Mutations in a minibinder against a GxxExxY protein

The target was a GxxExxY protein from Alphaproteobacteria.

Target sequence: MDQQTIENTMLAAIATLQQEEATILQFDVGERTICACLAAILKRTFDHHAVHVEYNRHGIYPKEIELPDGAGELTEKRIFPDIIVHKPGHDDANLLVVEVKKTTNPVDDDLDIAKLQQIKQQIGYDFAVFLRLPTGPHPDPAGLRIVWV

Starting binder sequence: MESKIYLRFISPKKLIIVTVKRDKDGNVDVSIATFEKSEDKNPFPPPTKTEEYKADPSLSDEELAKRIKEEVKKKYFGGSDKDVSVLIIIIEN

Backbone model:
């Protein structure tokens, strides 16, 4: 799958989410619920992959990255991606990782984008995307942000 | 300067995704993907049609978005805004 195809697919999935789940977006429900809804839509599209939310499995090598601390020593930091599209047990089948924020969440994008860069590089996903999704009683469509890493 | 424009056209029967990419050399590539809505469980099967072309690099991203919006409306929706929702996102690097 090439970059243009995954971009088109993600934009179609976001459109589907906004049509099918307009009420939960208007109610500004928690990001975990929004991620679950988006993951269900992605599963309908990527029917030959597993789609997981907040994947924290530790049974087959935890998804951890090493970062230097302030003293130059490496420390493991556990990574819990919001949504992943993969085949469990197949390191060459890590297709997509997604990080999600609501437009009503004041937290800066930079931390999620930096997290995605490390996840893509260290775990080896083919594609990585940050999404800022419009939510609230009057969601502003222009607030939609999509950043491929 | 690199940039991207996404245009999304939603109607009862189809979804059209347009991606406009300006690269480091100033080249402007346009990709149009058409998704026909289906009654099955997969709401967006692979695009039924894809089109690609080069656009005029001297146009600004705002002018490109405006022209492509009108071009797609004319070609795919008969020039009508009826039941067509359009979203435009411009991303500059």
């Amino acid at each position: 799958m090439d970059q243009q195809t995954i971009e088109n697919t993600m934009l179609a999935a976001i459109a589907t989410l906004q049509q099918e789940e307009a009420t939960i977006l208007q109610f500004d429900v928690g990001e975990r619920t929004i991620c679950a809804c988006l993951a269900a839509i992605l599963k309908r599209t990527f029917d030959h992959h597993a789609v997981h939310v907040e994947y924290n499995r530790h049974g087959i090598y935890p998804k951890e990255i090493e970062l230097p601390d302030g003293a130059g020593e490496l420390t493991e930091k556990r990574i819990f991606p919001d949504i992943i599209v993969h085949k469990p047990g197949h390191d060459d089948a890590n297709l997509l990782v997604v990080e999600v924020k609501k437009t009503t969440n004041p937290v800066d994008d930079d931390l999620d984008i930096a997290k995605l860069q490390q996840i893509k590089q260290q775990i080896g996903y083919d594609f990585a995307v940050f999404l800022r999704l419009p939510t609230g009683p009057h969601p502003d469509p222009a607030g939609l942000r999509i950043v491929w890493v | 300067m690199e940039s991207k424009i996404y245009l999304r056209f939603i109607s009862p029967k189809k979804l059209i995704i347009v991606t406009v990419k300006r690269d480091k050399d100033g080249n402007v590539d346009v990709s149009i993907a058409t998704f026909e809505k289906s009654e099955d469980k997969n709401p967006f099967p692979p695009p039924t049609k894809t089109e690609e072309y080069k656009a005029d690099p001297s146009l600004s991203d705002e002018e490109l978005a405006k022209r492509i919006k009108e071009e797609v409306k004319k070609k795919y929706f008969g020039g009508s805004d009826k039941d067509v929702s359009v979203l435009i996102i411009i991303i500059e690097n």

All structures and binding outcomes described here were computed, and none was measured in an experiment.

Carrying L to W at position 15, the binder was predicted to bind far worse than the starting design. L15, on the binder's second strand, had rested against A12 and A15 of a target helix, and with tryptophan there the binder had no reliable placement on the target. Alanines leave a shallow, nonpolar surface that leucine can cover closely, and the much larger indole ring may have held the strand away from it. The starting sequence remained the working design.

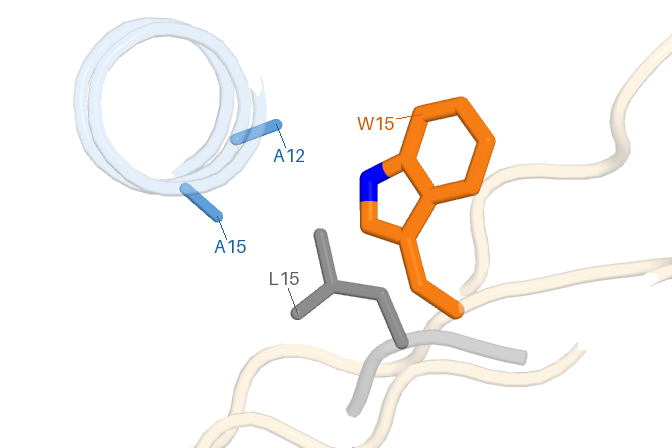
L to W at binder position 15 beside target A12 and A15, with the old side chain in gray, the new one in orange and the target's residues in blue. Here and below, any dashes link polar atoms that lie close in one sampled model; some don't hold up in repeat predictions, and the text doesn't count them.

The mutation I to M at position 17 was flagged for a large predicted loss of affinity. I17, also on the second strand, had touched N8 and L11 of the target, whereas the methionine variant gave no trustworthy complex. Both side chains are hydrophobic and similar in volume, so shape was the likelier issue. Isoleucine is compact and branches next to the backbone, which suits a β strand, while methionine is longer and more flexible. I17 stayed.

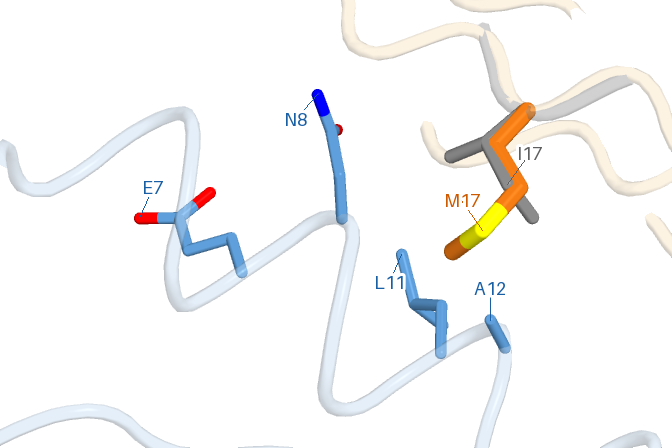
I to M at binder position 17, overlaid on the earlier design's pose, with target E7, N8, L11 and A12.

In predicted binding, the variant with R to Y at position 8 was severely impaired. R8, on the binder's first strand, had lain against target A15 and made a hydrogen bond to target Q18. Arginine can do both because it carries its hydrogen-bond donors at the end of a long, flexible stem. A rigid tyrosine ring probably could not reproduce that arrangement, although the variant's placement was too uncertain to show it. The mutation was dropped.

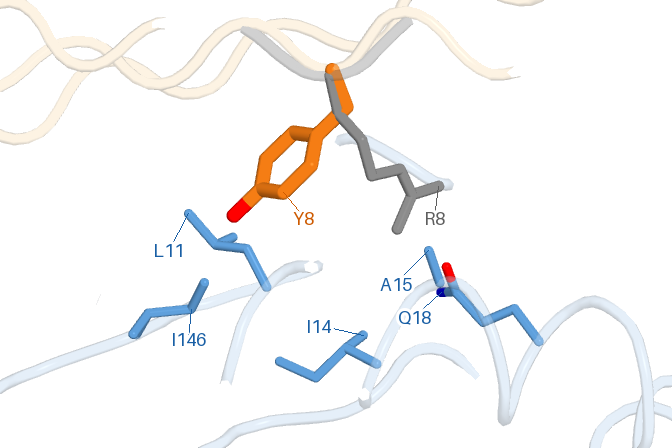
R to Y at binder position 8, superimposed on the earlier design's pose, with target L11, I14, A15, Q18 and I146.

As a result of P to A at position 45, predicted affinity increased. This position lay in a binder loop, and neither the proline nor the alanine kept up a contact with the target, so the contacts did not explain the gain. Proline restricts the backbone, and replacing it may have let the neighboring binder residues P43 and F44 settle more comfortably on the target. A45 became part of the working design.

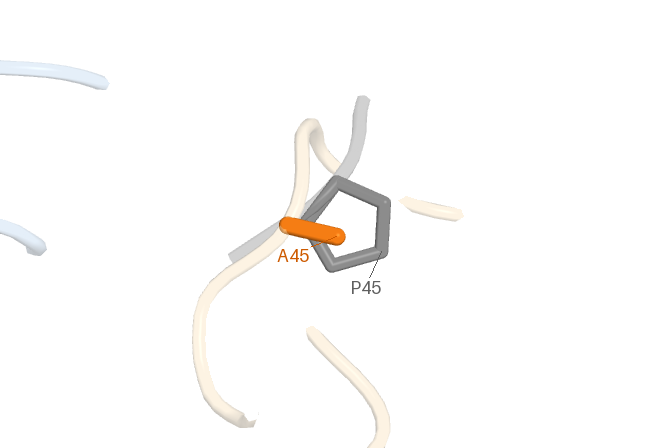
P to A at binder position 45, with no target residue near enough to be drawn.

With I to V at position 89, the variant was expected to fall far behind the working design as a binder. I89, on the fifth strand, had leaned against L144 in a target loop, and the valine variant could not be placed with any certainty. Valine keeps the branching of isoleucine but is one carbon shorter, which suggested that the full reach of the side chain mattered at this hydrophobic contact. I89 was retained.

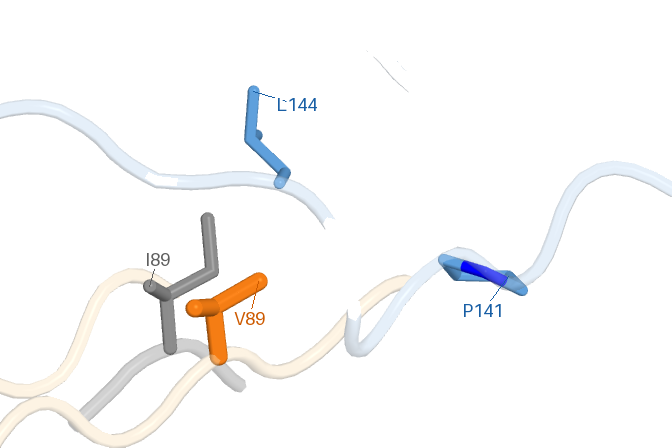
I to V at binder position 89, with target P141 and L144.

For the variant with T to A at position 19, the predicted verdict was a much weaker binder. T19, on the second strand, had both nestled against target Q4 and formed a hydrogen bond with it. Alanine, which has no hydroxyl, only grazed Q4. Elsewhere, binder A33 lost its contact with target N8, and binder I10 gained one with target Q19. The new contact apparently did not make up for a looser hold on the start of the helix, and the working design kept T19.

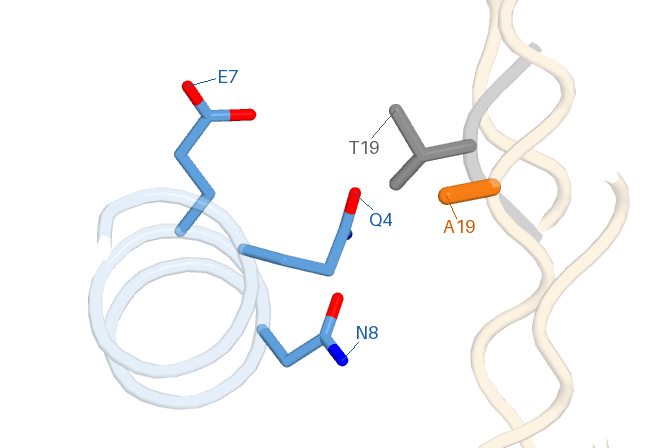
T to A at binder position 19, with target Q4, E7 and N8.

Carrying R to E at position 8, the binder was predicted to bind much more weakly than the working design. The arginine's contact with target A15 and its hydrogen bond to target Q18 gave way to a complex with no dependable geometry. Glutamate is shorter, opposite in charge and ordinarily unable to donate a hydrogen bond. Since neutral tyrosine had also fared badly, charge reversal need not have been the cause, and the loss of arginine's reach and donor groups fitted both results. R8 stayed.

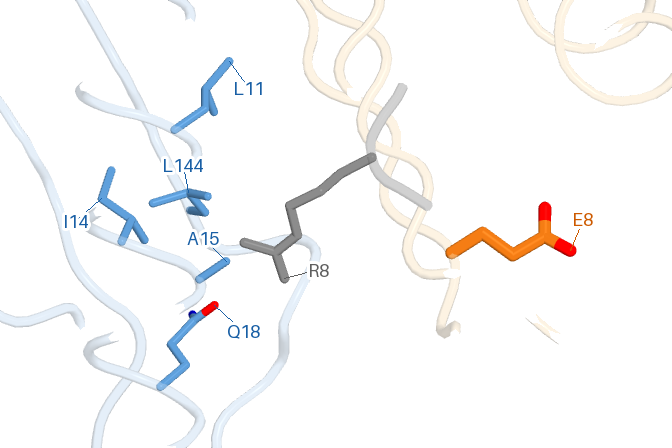
R to E at binder position 8, laid over the earlier design's pose, with target L11, I14, A15, Q18 and L144.

A variant combining I to E at position 10, S to W at position 31 and N to S at position 42 was flagged for a steep drop in predicted affinity. In the working design, I10 on the first strand had only brushed target A15 and Q19, S31 on the third strand had sat against target Q4, and N42 in the loop had skimmed target R44. No clear binding mode emerged for the variant. Tryptophan may have crowded the space beside Q4, or glutamate may have been unwelcome near A15, but the mutations could not be judged separately. None was kept.

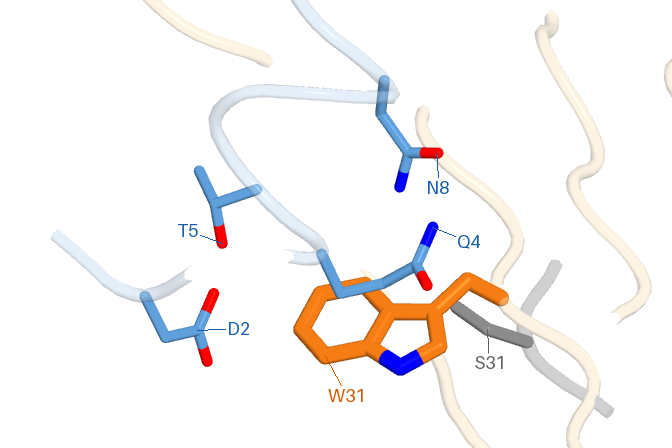
S to W at binder position 31, with target D2, Q4, T5 and N8.

Predicted binding was badly impaired in the variant with I to Q at position 17, F to V at position 35 and N to S at position 42. I17 had been touching target N8, L11 and A12, F35 on the third strand had covered target N8 and A12, and N42 had made only a glancing contact with target R44. The variant's position on the target was unresolved. Making one hydrophobic side chain polar and shrinking another plausibly weakened the same patch from two sides, though no single mutation could be blamed. All three were discarded.

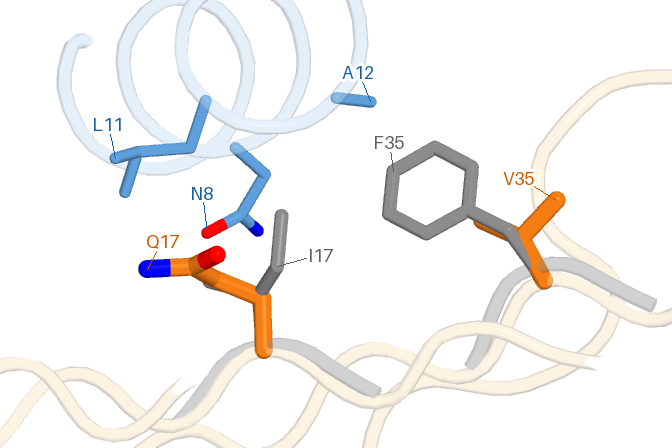
I to Q at binder position 17 and F to V at position 35, overlaid on the earlier design's pose, with target N8, L11 and A12.

As a result of Y to F at position 6, N to H at position 42 and I to H at position 89, computed affinity fell sharply. Y6, on the first strand, had made a hydrogen bond to target E7 and rested on target L11. N42 had lightly touched target R44, and I89 had met target L144. The variant had no credible docked structure. Phenylalanine removed a hydroxyl, and histidine put a polar ring where an aliphatic side chain had faced leucine. The latter was a reasonable suspect given the valine result at 89, but it was not tested alone. The working design was unchanged.

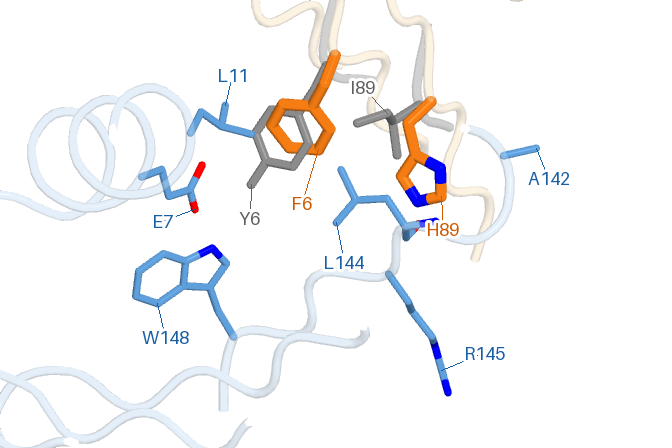
Y to F at binder position 6 and I to H at position 89, with target E7, L11, A142, L144, R145 and W148.

With R to K at position 8, K to N at position 21 and F to Y at position 44, the working design was expected to remain the better binder by a wide margin. Besides the contacts of R8 with target A15 and Q18, these mutations put at stake the hydrogen bond to target Q4 and salt bridge with target E7 made by K21 on the second strand, and the contact of F44 in the loop with target T16. The variant could not be docked reliably. Lysine keeps arginine's charge but lacks its guanidinium group, asparagine cannot form a salt bridge, and tyrosine adds a hydroxyl to accommodate. Any of these could have contributed, and none was carried forward.

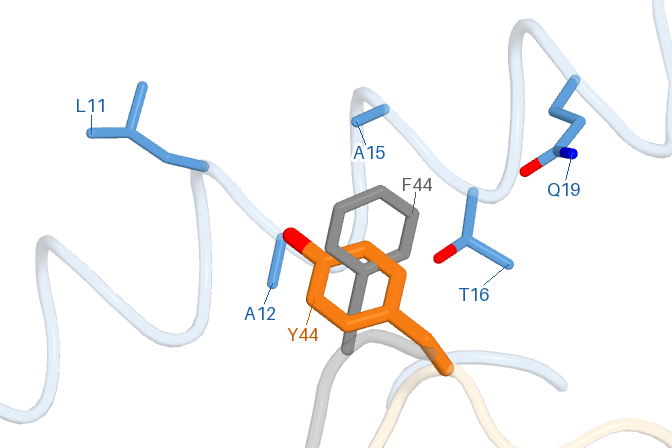
F to Y at binder position 44, with target L11, A12, A15, T16 and Q19.

For the variant with S to N at position 31, the predicted verdict was a greatly improved binder. Serine had simply sat against target Q4. Asparagine kept that contact and added a hydrogen bond to target N8, one helical turn along. Binder F44 also gained a contact with target A13, while binder I17 lost its contact with target A12. The likeliest source of the gain was the amide, which reaches farther than a serine hydroxyl and can both donate and accept hydrogen bonds. N31 joined A45 in the working design.

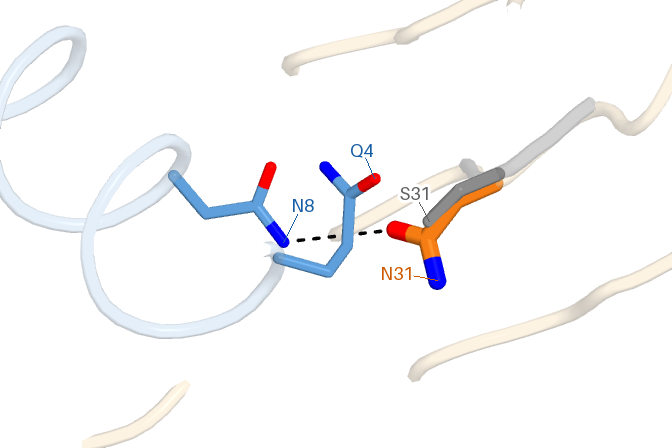
S to N at binder position 31, with target Q4 and N8.

Carrying K to Y at position 4, Y to M at position 6 and N to G at position 42, the binder was predicted to bind better than the working design. On the first strand, K4 had formed a salt bridge with target E7, whereas Y4 only grazed target L11. Y6 had made hydrogen bonds to target E7 and W148 and touched target L11 and I146, and M6 kept only the contact with L11. In the loop, N42 had lain against target R44, which G42 scarcely reached.

Elsewhere, binder I10 gained a contact with target Q19, binder T19 no longer pressed against target Q4, and the backbone of binder F44 lost a hydrogen bond to target T45. These changes were mostly losses and did not account for the improvement, nor could any one mutation take the credit. They did suggest that the polar contacts of K4 and Y6 were dispensable in this combination. All three mutations entered the working design.

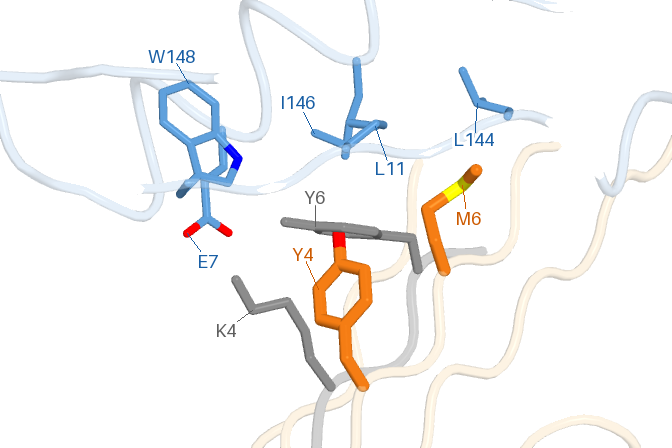
Y to M at binder position 6 and K to Y at position 4, with target E7, L11, L144, I146 and W148.

The combination of N to T at position 31, G to N at position 42 and L to F at position 87 was flagged for a major loss of predicted affinity. N31 had engaged target Q4 and N8, G42 had lain just within reach of target R44, and L87 on the fifth strand had rested on target P141. The variant had no convincing orientation on the target. Threonine may have been too short for the hydrogen bond to N8, and phenylalanine too bulky beside P141, while position 42 merely returned to its original residue. The effects were not separable, and the set was dropped.

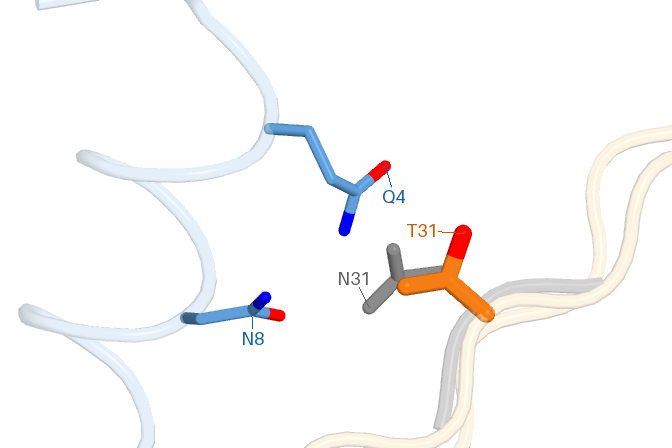
N to T at binder position 31, superimposed on the earlier design's pose, with target Q4 and N8.

In predicted binding, the variant with L to I at position 87 was strongly impaired. Isoleucine touched target P141 just as leucine had, so the contacts offered no explanation. The two are isomers that branch at different points, and the result hinted that exact shape mattered here, either against the proline ring or within the binder's own fold. L87 was retained.

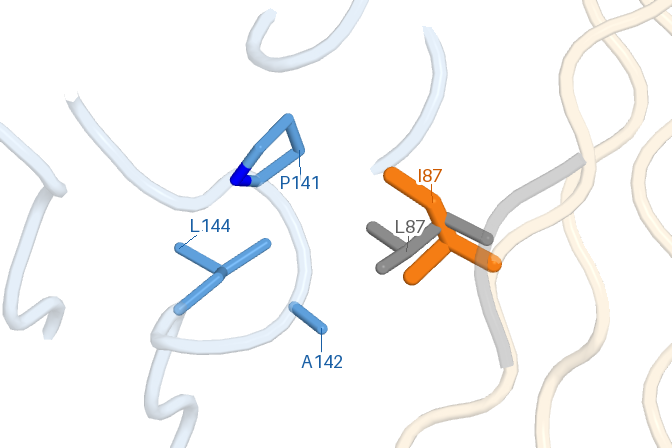
L to I at binder position 87, with target P141, A142 and L144.

As a result of N to D at position 31, predicted affinity decreased greatly. Asparagine had touched target Q4 and made a hydrogen bond to target N8, but the aspartate variant found no well-defined place on the target. Aspartate has nearly the same shape, yet it gives up the amide's donor group and brings a negative charge that is costly to bury. This supported the inference that the neutral amide, beyond its size, was what suited the site. N31 stayed.

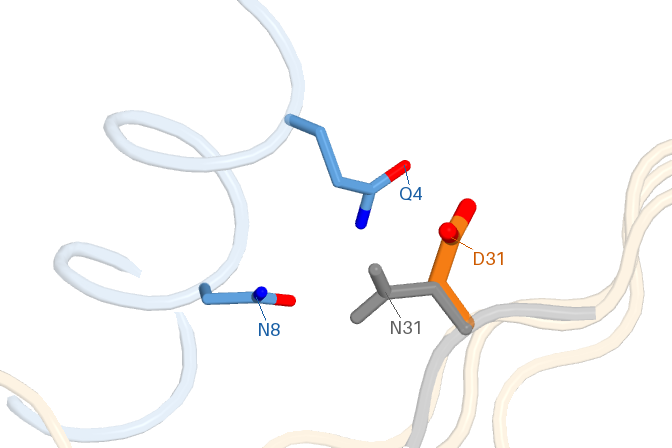
N to D at binder position 31, laid over the earlier design's pose, with target Q4 and N8.

With I to E at position 17, the variant was expected to be far outperformed by the working design. I17 had by then been resting on target L11, and with glutamate the modelled complex became unreliable. A carboxylate is a poor partner for leucine and would have had to shed water to approach it. Glutamate also lacks isoleucine's branching, as did the methionine and glutamine tried earlier. The mutation was not kept.

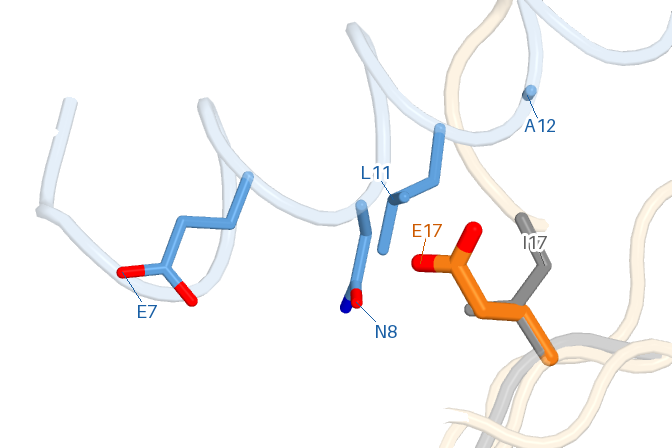
I to E at binder position 17, overlaid on the earlier design's pose, with target E7, N8, L11 and A12.

For the variant with I to W at position 17, the predicted verdict was a much poorer binder. In place of the isoleucine's contact with target L11, there was again no arrangement that could be trusted. Tryptophan offers ample nonpolar surface but was probably too large to fit between strand and helix. Together, the substitutions at 17 suggested a need for a compact, branched hydrophobic side chain, and I17 remained.

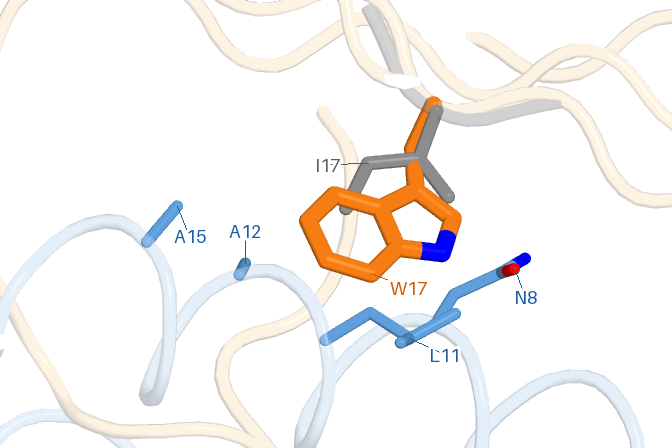
I to W at binder position 17, with target N8, L11, A12 and A15.

The best design overall carried K to Y at position 4, Y to M at position 6, S to N at position 31, N to G at position 42 and P to A at position 45. It was predicted to bind far better than the starting design, with a confidently modelled interface.

Final binder sequence: MESYIMLRFISPKKLIIVTVKRDKDGNVDVNIATFEKSEDKGPFAPPTKTEEYKADPSLSDEELAKRIKEEVKKKYFGGSDKDVSVLIIIIEN

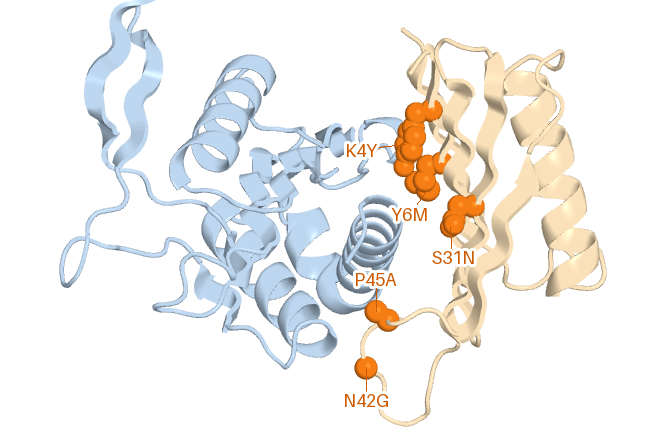
The whole final complex, with the target in pale blue, the binder in pale orange and the side chains that differ from the start as orange spheres.

Overall, the predictions favored a binder that laid its β sheet along the target helix from Q4 to Q19, with closely fitted hydrophobic residues in the middle and polar ones toward the ends. In the middle, binder L15 covered target A12 and A15, binder I17 and M6 met target L11, binder F35 touched target N8 and A12, and binder A33 touched target N8. Near the start of the helix, the favored binder residues were a neutral amide at 31 to bond with target N8, a threonine at 19 to bond with target Q4, and a lysine at 21 to engage target Q4 and E7. At the other end, binder R8 reached target Q18 and binder I10 met target Q19. Outside this helix, binder L87 and I89 fitted against target P141 and L144, while binder P43 and A45 touched target R44 and T45 in the final complex. The preferences at binder positions 6, 10, 21, 33, 35 and 43 were less certain, since none was mutated alone.

The predictions disfavored tryptophan at binder positions 15 and 17, negative charge at 8, 17 and 31, an aromatic ring at 8, and alanine at 19. Even conservative hydrophobic exchanges at 17, 87 and 89 were costly, so the models favored preserving those exact shapes. They left more room for change around the binder loop at 42 and 45 and on the first strand at 4 and 6, and they most clearly rewarded an asparagine at 31 that added a hydrogen bond while keeping the existing contact.